# Fitting a minibinder to an archaeal YkgJ protein

How can one small protein complement a surface that mixes oily side chains, exposed backbone and closely spaced opposite charges? That is the problem posed by this site on an archaeal YkgJ family cysteine cluster protein, approached here with a 73-residue minibinder. All structures and all effects of sequence changes come from computer prediction, not measurement.

Target sequence: MLSKKEIQKKLEKIYAKIPNFECKHCHECEGPIIWFKPEEIMIRDYLEKNNMQYIKWTKEEFQKNKNKCPYLKNDRCSIYPVRPIVCRLQGTTEDLPCKHNKKILLTKKQVDEIKKEYEQLLREVDGIGVIYSTKKYQ

Starting binder: NEKEREEALEAVREIVRAVLRFLNGTLEELLRFEELGGDLYLIEFRIKIRDRDYIAVGIVDKNADVLEFRVRR

At the outset, binder F22 rests against target I85, V86, L89, K115 and Y118, and binder R50 forms salt bridges with target D112 and E119. Every replacement is in the binder, and each mutant is built from and compared with the template, the best design so far.

## 1. F69Y

F69, on the binder's fourth strand, grazes target G129 and V130. Is the F69Y mutant predicted to be a stronger binder than the template, or a weaker one?

A weaker one. Tyrosine sits more closely against both residues, so the contacts do not explain the loss.

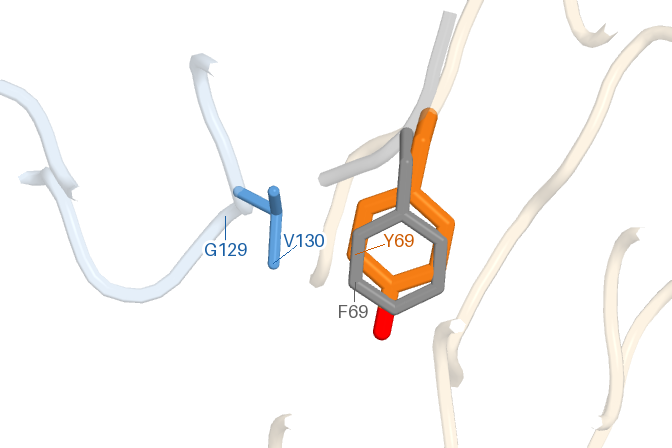
F69Y beside target G129 and V130, with the old side chain gray, the new one orange and target residues blue. Throughout, dashed lines are the polar contacts of just the one model drawn; the description keeps to bonds found in a majority of the models.

## 2. R70K

Neighboring R70 brushes target I128, G129 and V130. Does R70K improve predicted binding?

It appears so, and this mutant becomes the template. Lysine keeps the positive charge and light contact with target G129 and V130. Its smaller tip may fit more easily, although no new interaction accounts for the gain.

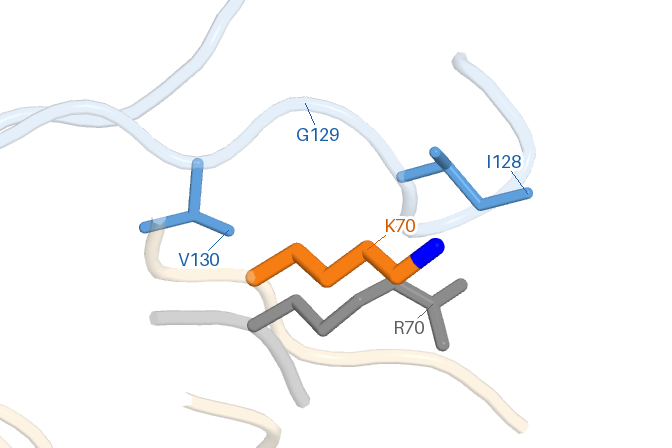
R70K with target I128, G129 and V130.

## 3. I49R

I49, on the second strand, lies at the edge of target E119. Should the I49R mutant bind less or more avidly than the template?

Far less avidly, by prediction. Arginine forms a salt bridge with target E119 but approaches positive R123. Binder V66 and L67 also lose their backbone hydrogen bonds to target K56. Repulsion, or the loss of a nonpolar support, may outweigh the new pairing.

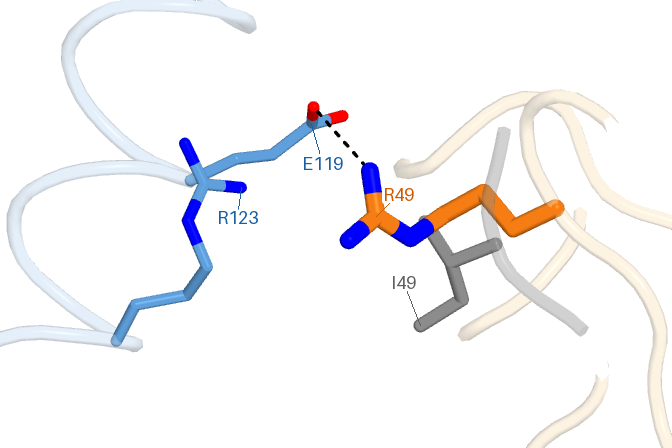
I49R with target E119 and R123.

## 4. F69Y

With K70 in place, F69 lightly contacts target V130, I131 and Y132. Does F69Y make a stronger or a weaker predicted binder in this setting?

Again a weaker one. Tyrosine settles against target G129 and V130 and the first helix gains contacts, but binder V66 and L67 lose their bonds to target K56. Accommodating the larger ring may cost contacts elsewhere.

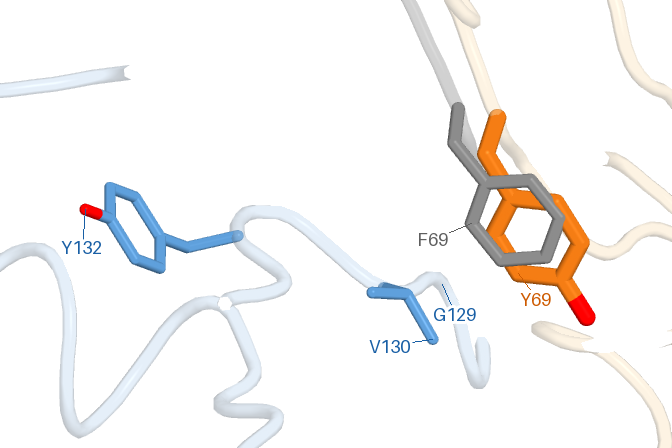
F69Y with target G129, V130 and Y132.

## 5. R72H

R72, late in the fourth strand, just reaches target I128. Is the binder improved by R72H?

It appears not; predicted binding worsens. Histidine makes no lasting target contact, perhaps because it lacks arginine's reach.

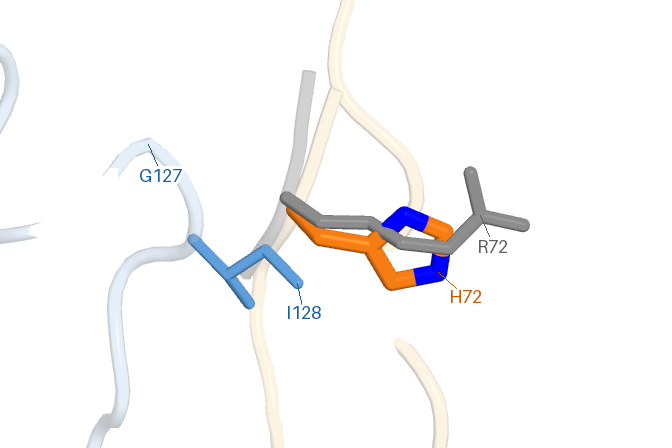
R72H with target G127 and I128.

## 6. E14K+L23R

In the first helix, E14 has no steady target partner, while L23 skims target F36, Y118 and L122. Is the E14K+L23R mutant expected to bind less or more avidly?

Much less avidly, and its placement is too uncertain to assign contacts. Arginine probably suits that hydrophobic patch poorly, but the charge reversal at position 14 could contribute.

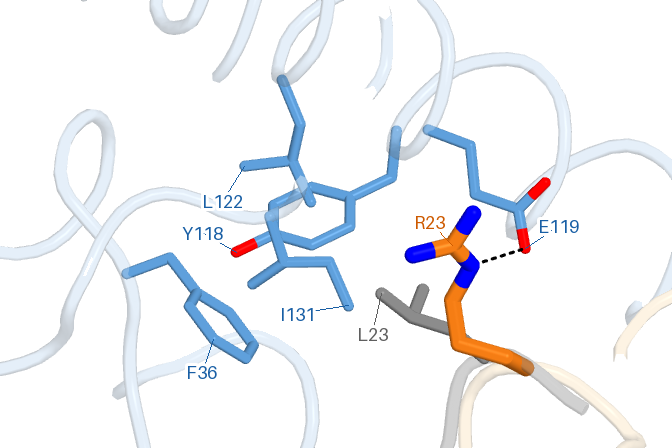
L23R with target F36, Y118, E119, L122 and I131.

## 7. I49T

I49 makes only glancing contact with target E119. Which better describes the I49T mutant, a stronger or a weaker predicted binder?

A far weaker one. Threonine still grazes target E119, but the binder shifts, and its F22 loses contact with target L89 and a backbone hydrogen bond to K115. Since arginine also fares badly, isoleucine's nonpolar bulk may help hold the binder in position.

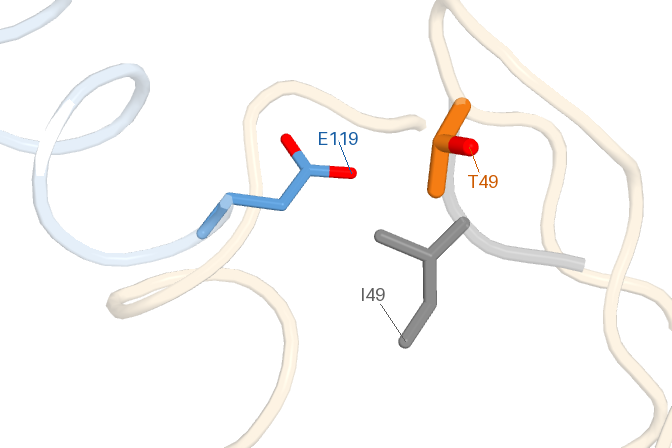
I49T with target E119.

## 8. R50E

R50, in a loop, pairs with target D112 and E119 and lies against positive K116. Does R50E improve the binder?

It appears not; modelled binding weakens. Both salt bridges disappear, and glutamate sits against target E119, where the like charges probably repel.

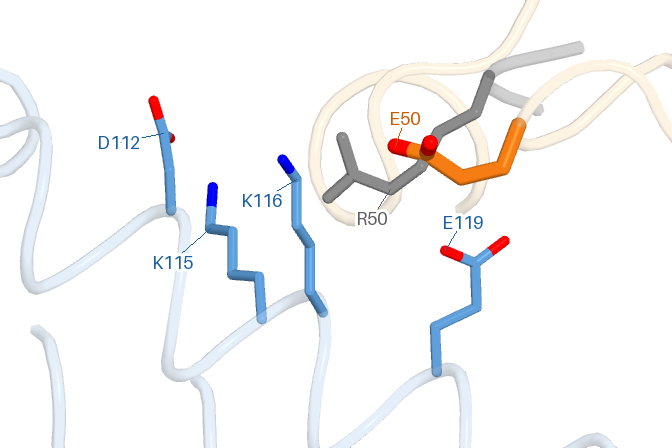
R50E with target D112, K115, K116 and E119.

## 9. V19I

V19, in the first helix, rests on target F36. Will the V19I mutant bind less or more avidly, according to the prediction?

Less avidly. Isoleucine still meets target F36, but binder A18 loses contact with target P32. The extra carbon may nudge the helix away from a snug fit.

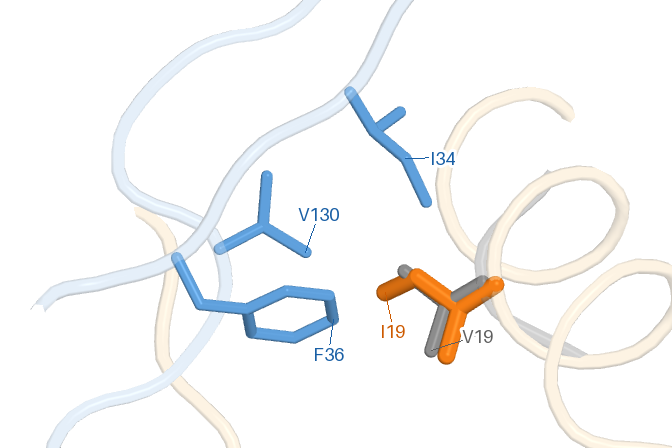
V19I with target I34, F36 and V130.

## 10. V66I+K70Y

Loop residue V66 makes a backbone hydrogen bond to target K56, and K70 brushes target G129 and V130. Is the V66I+K70Y mutant a stronger or a weaker binder in the model?

A weaker one. I66 lacks that bond, and Y70 only skims target I128, G129 and V130. New hydrogen bonds from binder A64 to target K135 and binder V71 to target I128 apparently do not compensate. Either replacement could be responsible.

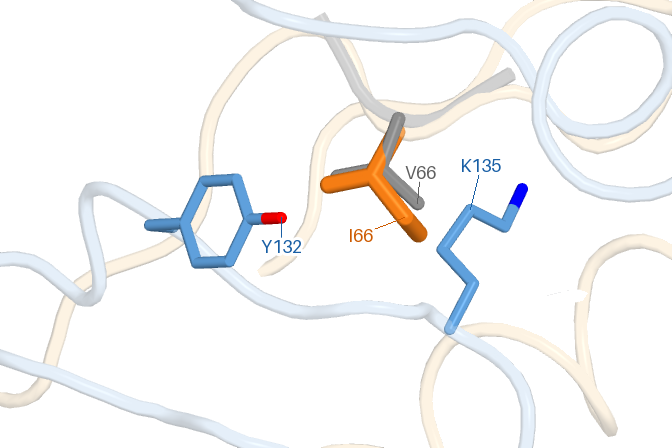
V66I with target Y132 and K135.

## 11. R50D+L67E

R50 forms salt bridges with target D112 and E119, while L67, on the fourth strand, has a backbone hydrogen bond to target K56. Is the binder improved by R50D+L67E?

It appears not; predicted binding declines. D50 brings negative charge near target E119, and E67 retains only a slight touch on target K56. Repulsion would echo R50E, although the two effects cannot be separated.

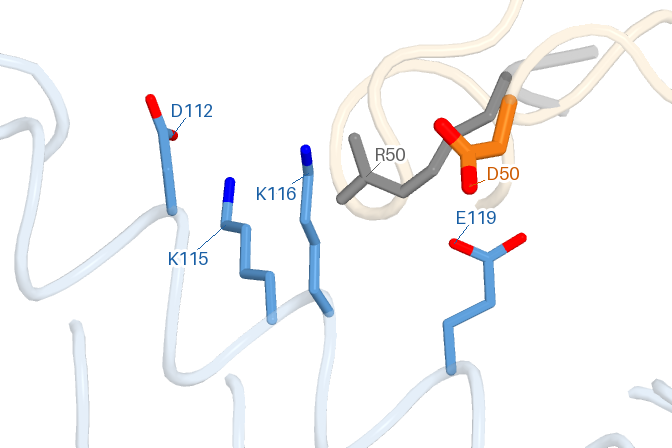
R50D with target D112, K115, K116 and E119.

## 12. R52H+V71L

R52, on the third strand, lies against the like charge of target R123. V71, on the fourth, grazes target F36, I128 and V130. Is the R52H+V71L mutant predicted to bind less or more avidly?

More avidly, so both replacements enter the template. Largely neutral H52 keeps the contact with target R123, and longer L71 rests on target F36. Binder Y54 now lies against target E119 and R123, hydrogen bonding to the former. Reduced repulsion and fuller hydrophobic packing may both help.

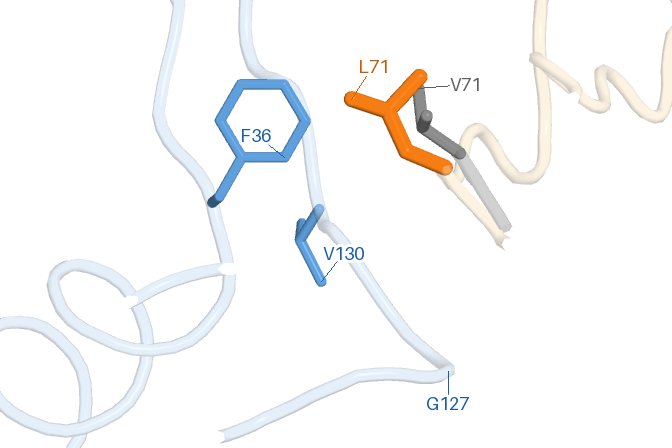
V71L with target F36, G127 and V130.

## 13. R50N

R50 now lies against target K116 and forms a salt bridge with target E119. Is the R50N mutant expected to be a stronger binder or a weaker one?

Neither; it is about equivalent, and the template stays. Asparagine keeps the contact with target K116, while binder H52 gains a hydrogen bond to target E119. The salt bridge thus seems dispensable here, so the acidic replacements may suffer mainly from repulsion.

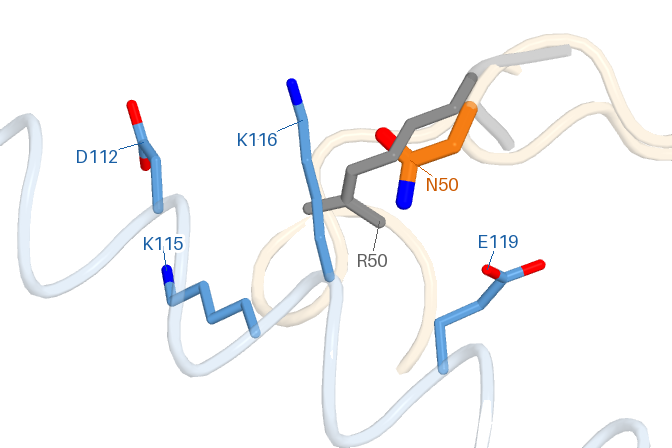
R50N with target D112, K115, K116 and E119.

## 14. E29A+R50N

E29, on the first strand, has no regular target contact, whereas R50 meets target K116 and E119. Does E29A+R50N improve the binder?

It appears not; predicted binding hardly changes, and neither replacement is kept. A29 makes no steady contact, and N50 only brushes its partners. Binder H52 again bonds to target E119, perhaps offsetting the lost salt bridge and binder Y54's looser fit there.

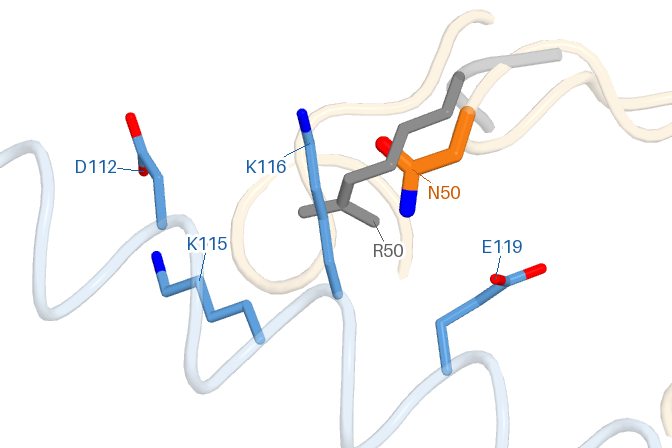
R50N, in the double mutant, with target D112, K115, K116 and E119.

## 15. E14Q+L71D

E14 lightly touches target K136, and L71 sits on target F36. Should the E14Q+L71D mutant bind less or more avidly?

Far less avidly, by prediction. Neither new residue holds a target contact. Binder Y54 loses its packing against target E119 and R123, and binder V66 its bond to target K56. Placing a charge in a hydrophobic position is the likelier cause, though L71D is not tested alone.

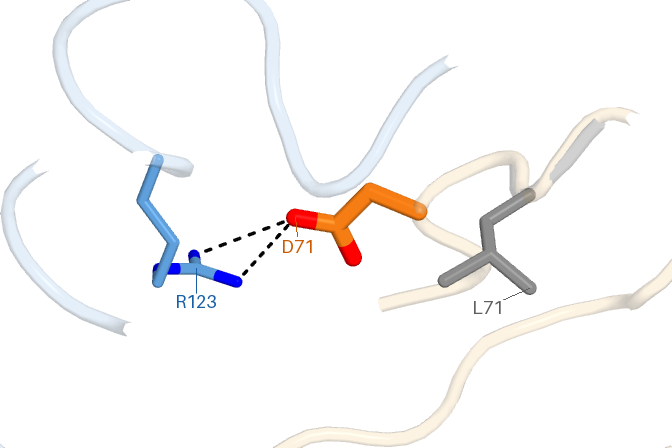
L71D with target R123, the old binder overlaid on the new pose.

## 16. L23F+Y41F

L23 skims target K115, Y118 and L122, while Y41, on the second strand, has no steady partner. Does L23F+Y41F give a stronger or a weaker predicted binder?

Neither; binding is about the same, and the template is unchanged. F23 lies against target F36, Y118, E119 and L122, while F41 stays out of contact. The patch seems to accept an aromatic ring without an evident gain.

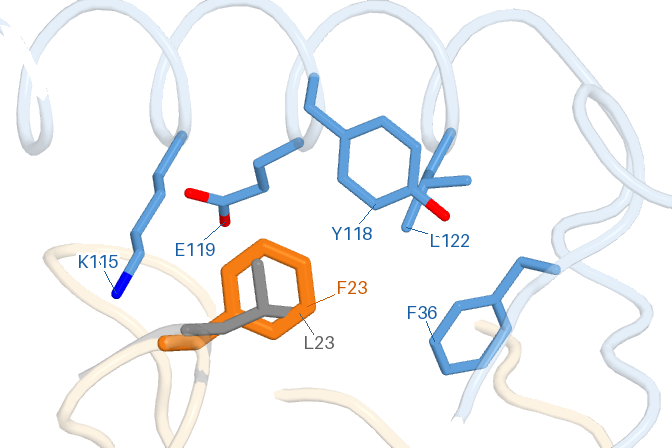
L23F with target F36, K115, Y118, E119 and L122.

## 17. A11I+I15V

Neither A11 nor I15, both in the first helix, consistently touches the target. Is the binder improved by A11I+I15V?

It appears not; modelled binding is essentially level, and the template stays. V15 meets target I131, while I11 finds no partner. One small hydrophobic contact may be too little to matter.

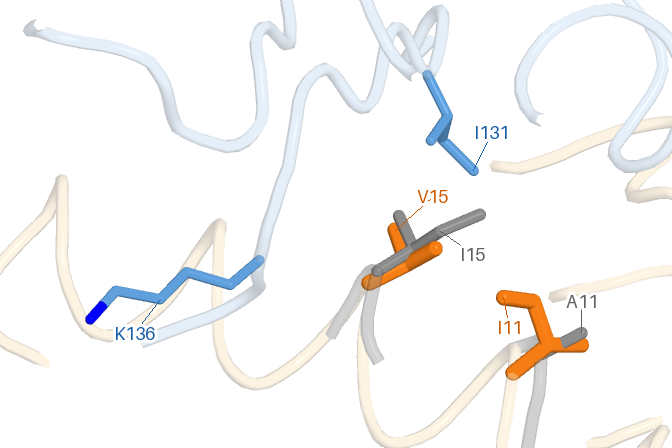
I15V and A11I with target I131 and K136.

## 18. N24F+K70R

Loop residue N24 hydrogen bonds to target D112, and K70 grazes target I128 and G129. Is the N24F+K70R mutant expected to bind less or more avidly?

Less avidly. F24 leans on target K115, but its ring cannot supply the hydrogen bond. R70 keeps the same light contacts while undoing an earlier improvement, so both replacements may contribute.

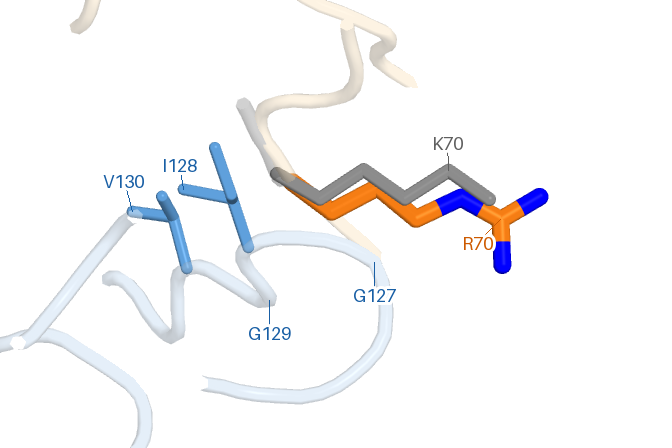
K70R with target G127, I128, G129 and V130.

## 19. F69S+R73Q

F69 brushes target G129 and V130. Terminal R73 hydrogen bonds to the backbone of target R123 but lies against its like charge. Is the F69S+R73Q mutant predicted to be a stronger binder or a weaker one?

A stronger one, and both replacements are kept. Neutral Q73 retains the backbone bond, adds another hydrogen bond to target R123 and contacts target I128. S69 bonds to the backbone of target I131 and pairs main chains with it, as binder L71 does with target G129. Binder V19 and L71 also gain contact with target I131. A smaller side chain may let the strands close together while glutamine removes repulsion, but the individual contributions are unknown.

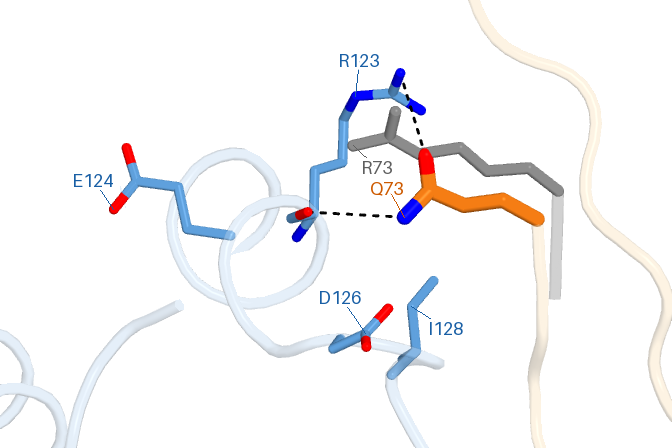
R73Q with target R123, E124, D126 and I128.

## What the target favors

The best design overall carries R52H+F69S+K70 substitution R70K+V71L+R73Q. Its modelled interface is confident, and it is predicted to bind far better than the starting design.

Final binder: NEKEREEALEAVREIVRAVLRFLNGTLEELLRFEELGGDLYLIEFRIKIRDHDYIAVGIVDKNADVLESKLRQ

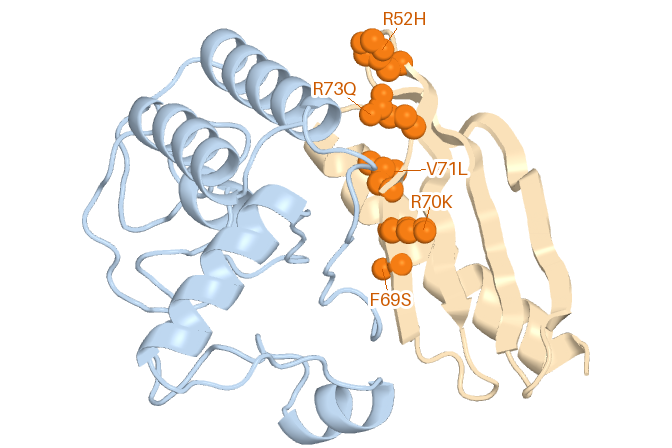
The final complex, with the target pale blue, the binder pale orange and side chains that differ from the start as orange spheres.

The predictions favor a hydrophobic core. Binder F22, never varied, nestles among target I34, I85, V86, L89, K115 and Y118, while binder V19, L23 and L71 cover target F36. Valine is preferred to isoleucine at binder position 19, and position 23 appears to accept leucine or phenylalanine. Along target G129 to I131, the favored binder pairs backbones, with small serine at 69, lysine at 70 and leucine at 71.

Around target E119 and R123, the predictions favor nonpolar I49 and largely neutral hydrogen-bonding side chains at binder positions 52, 54 and 73, with arginine or asparagine at 50. They disfavor an acid at 50, arginine or threonine at 49, tyrosine at 69, histidine at 72 and, probably, charges at 23 and 71.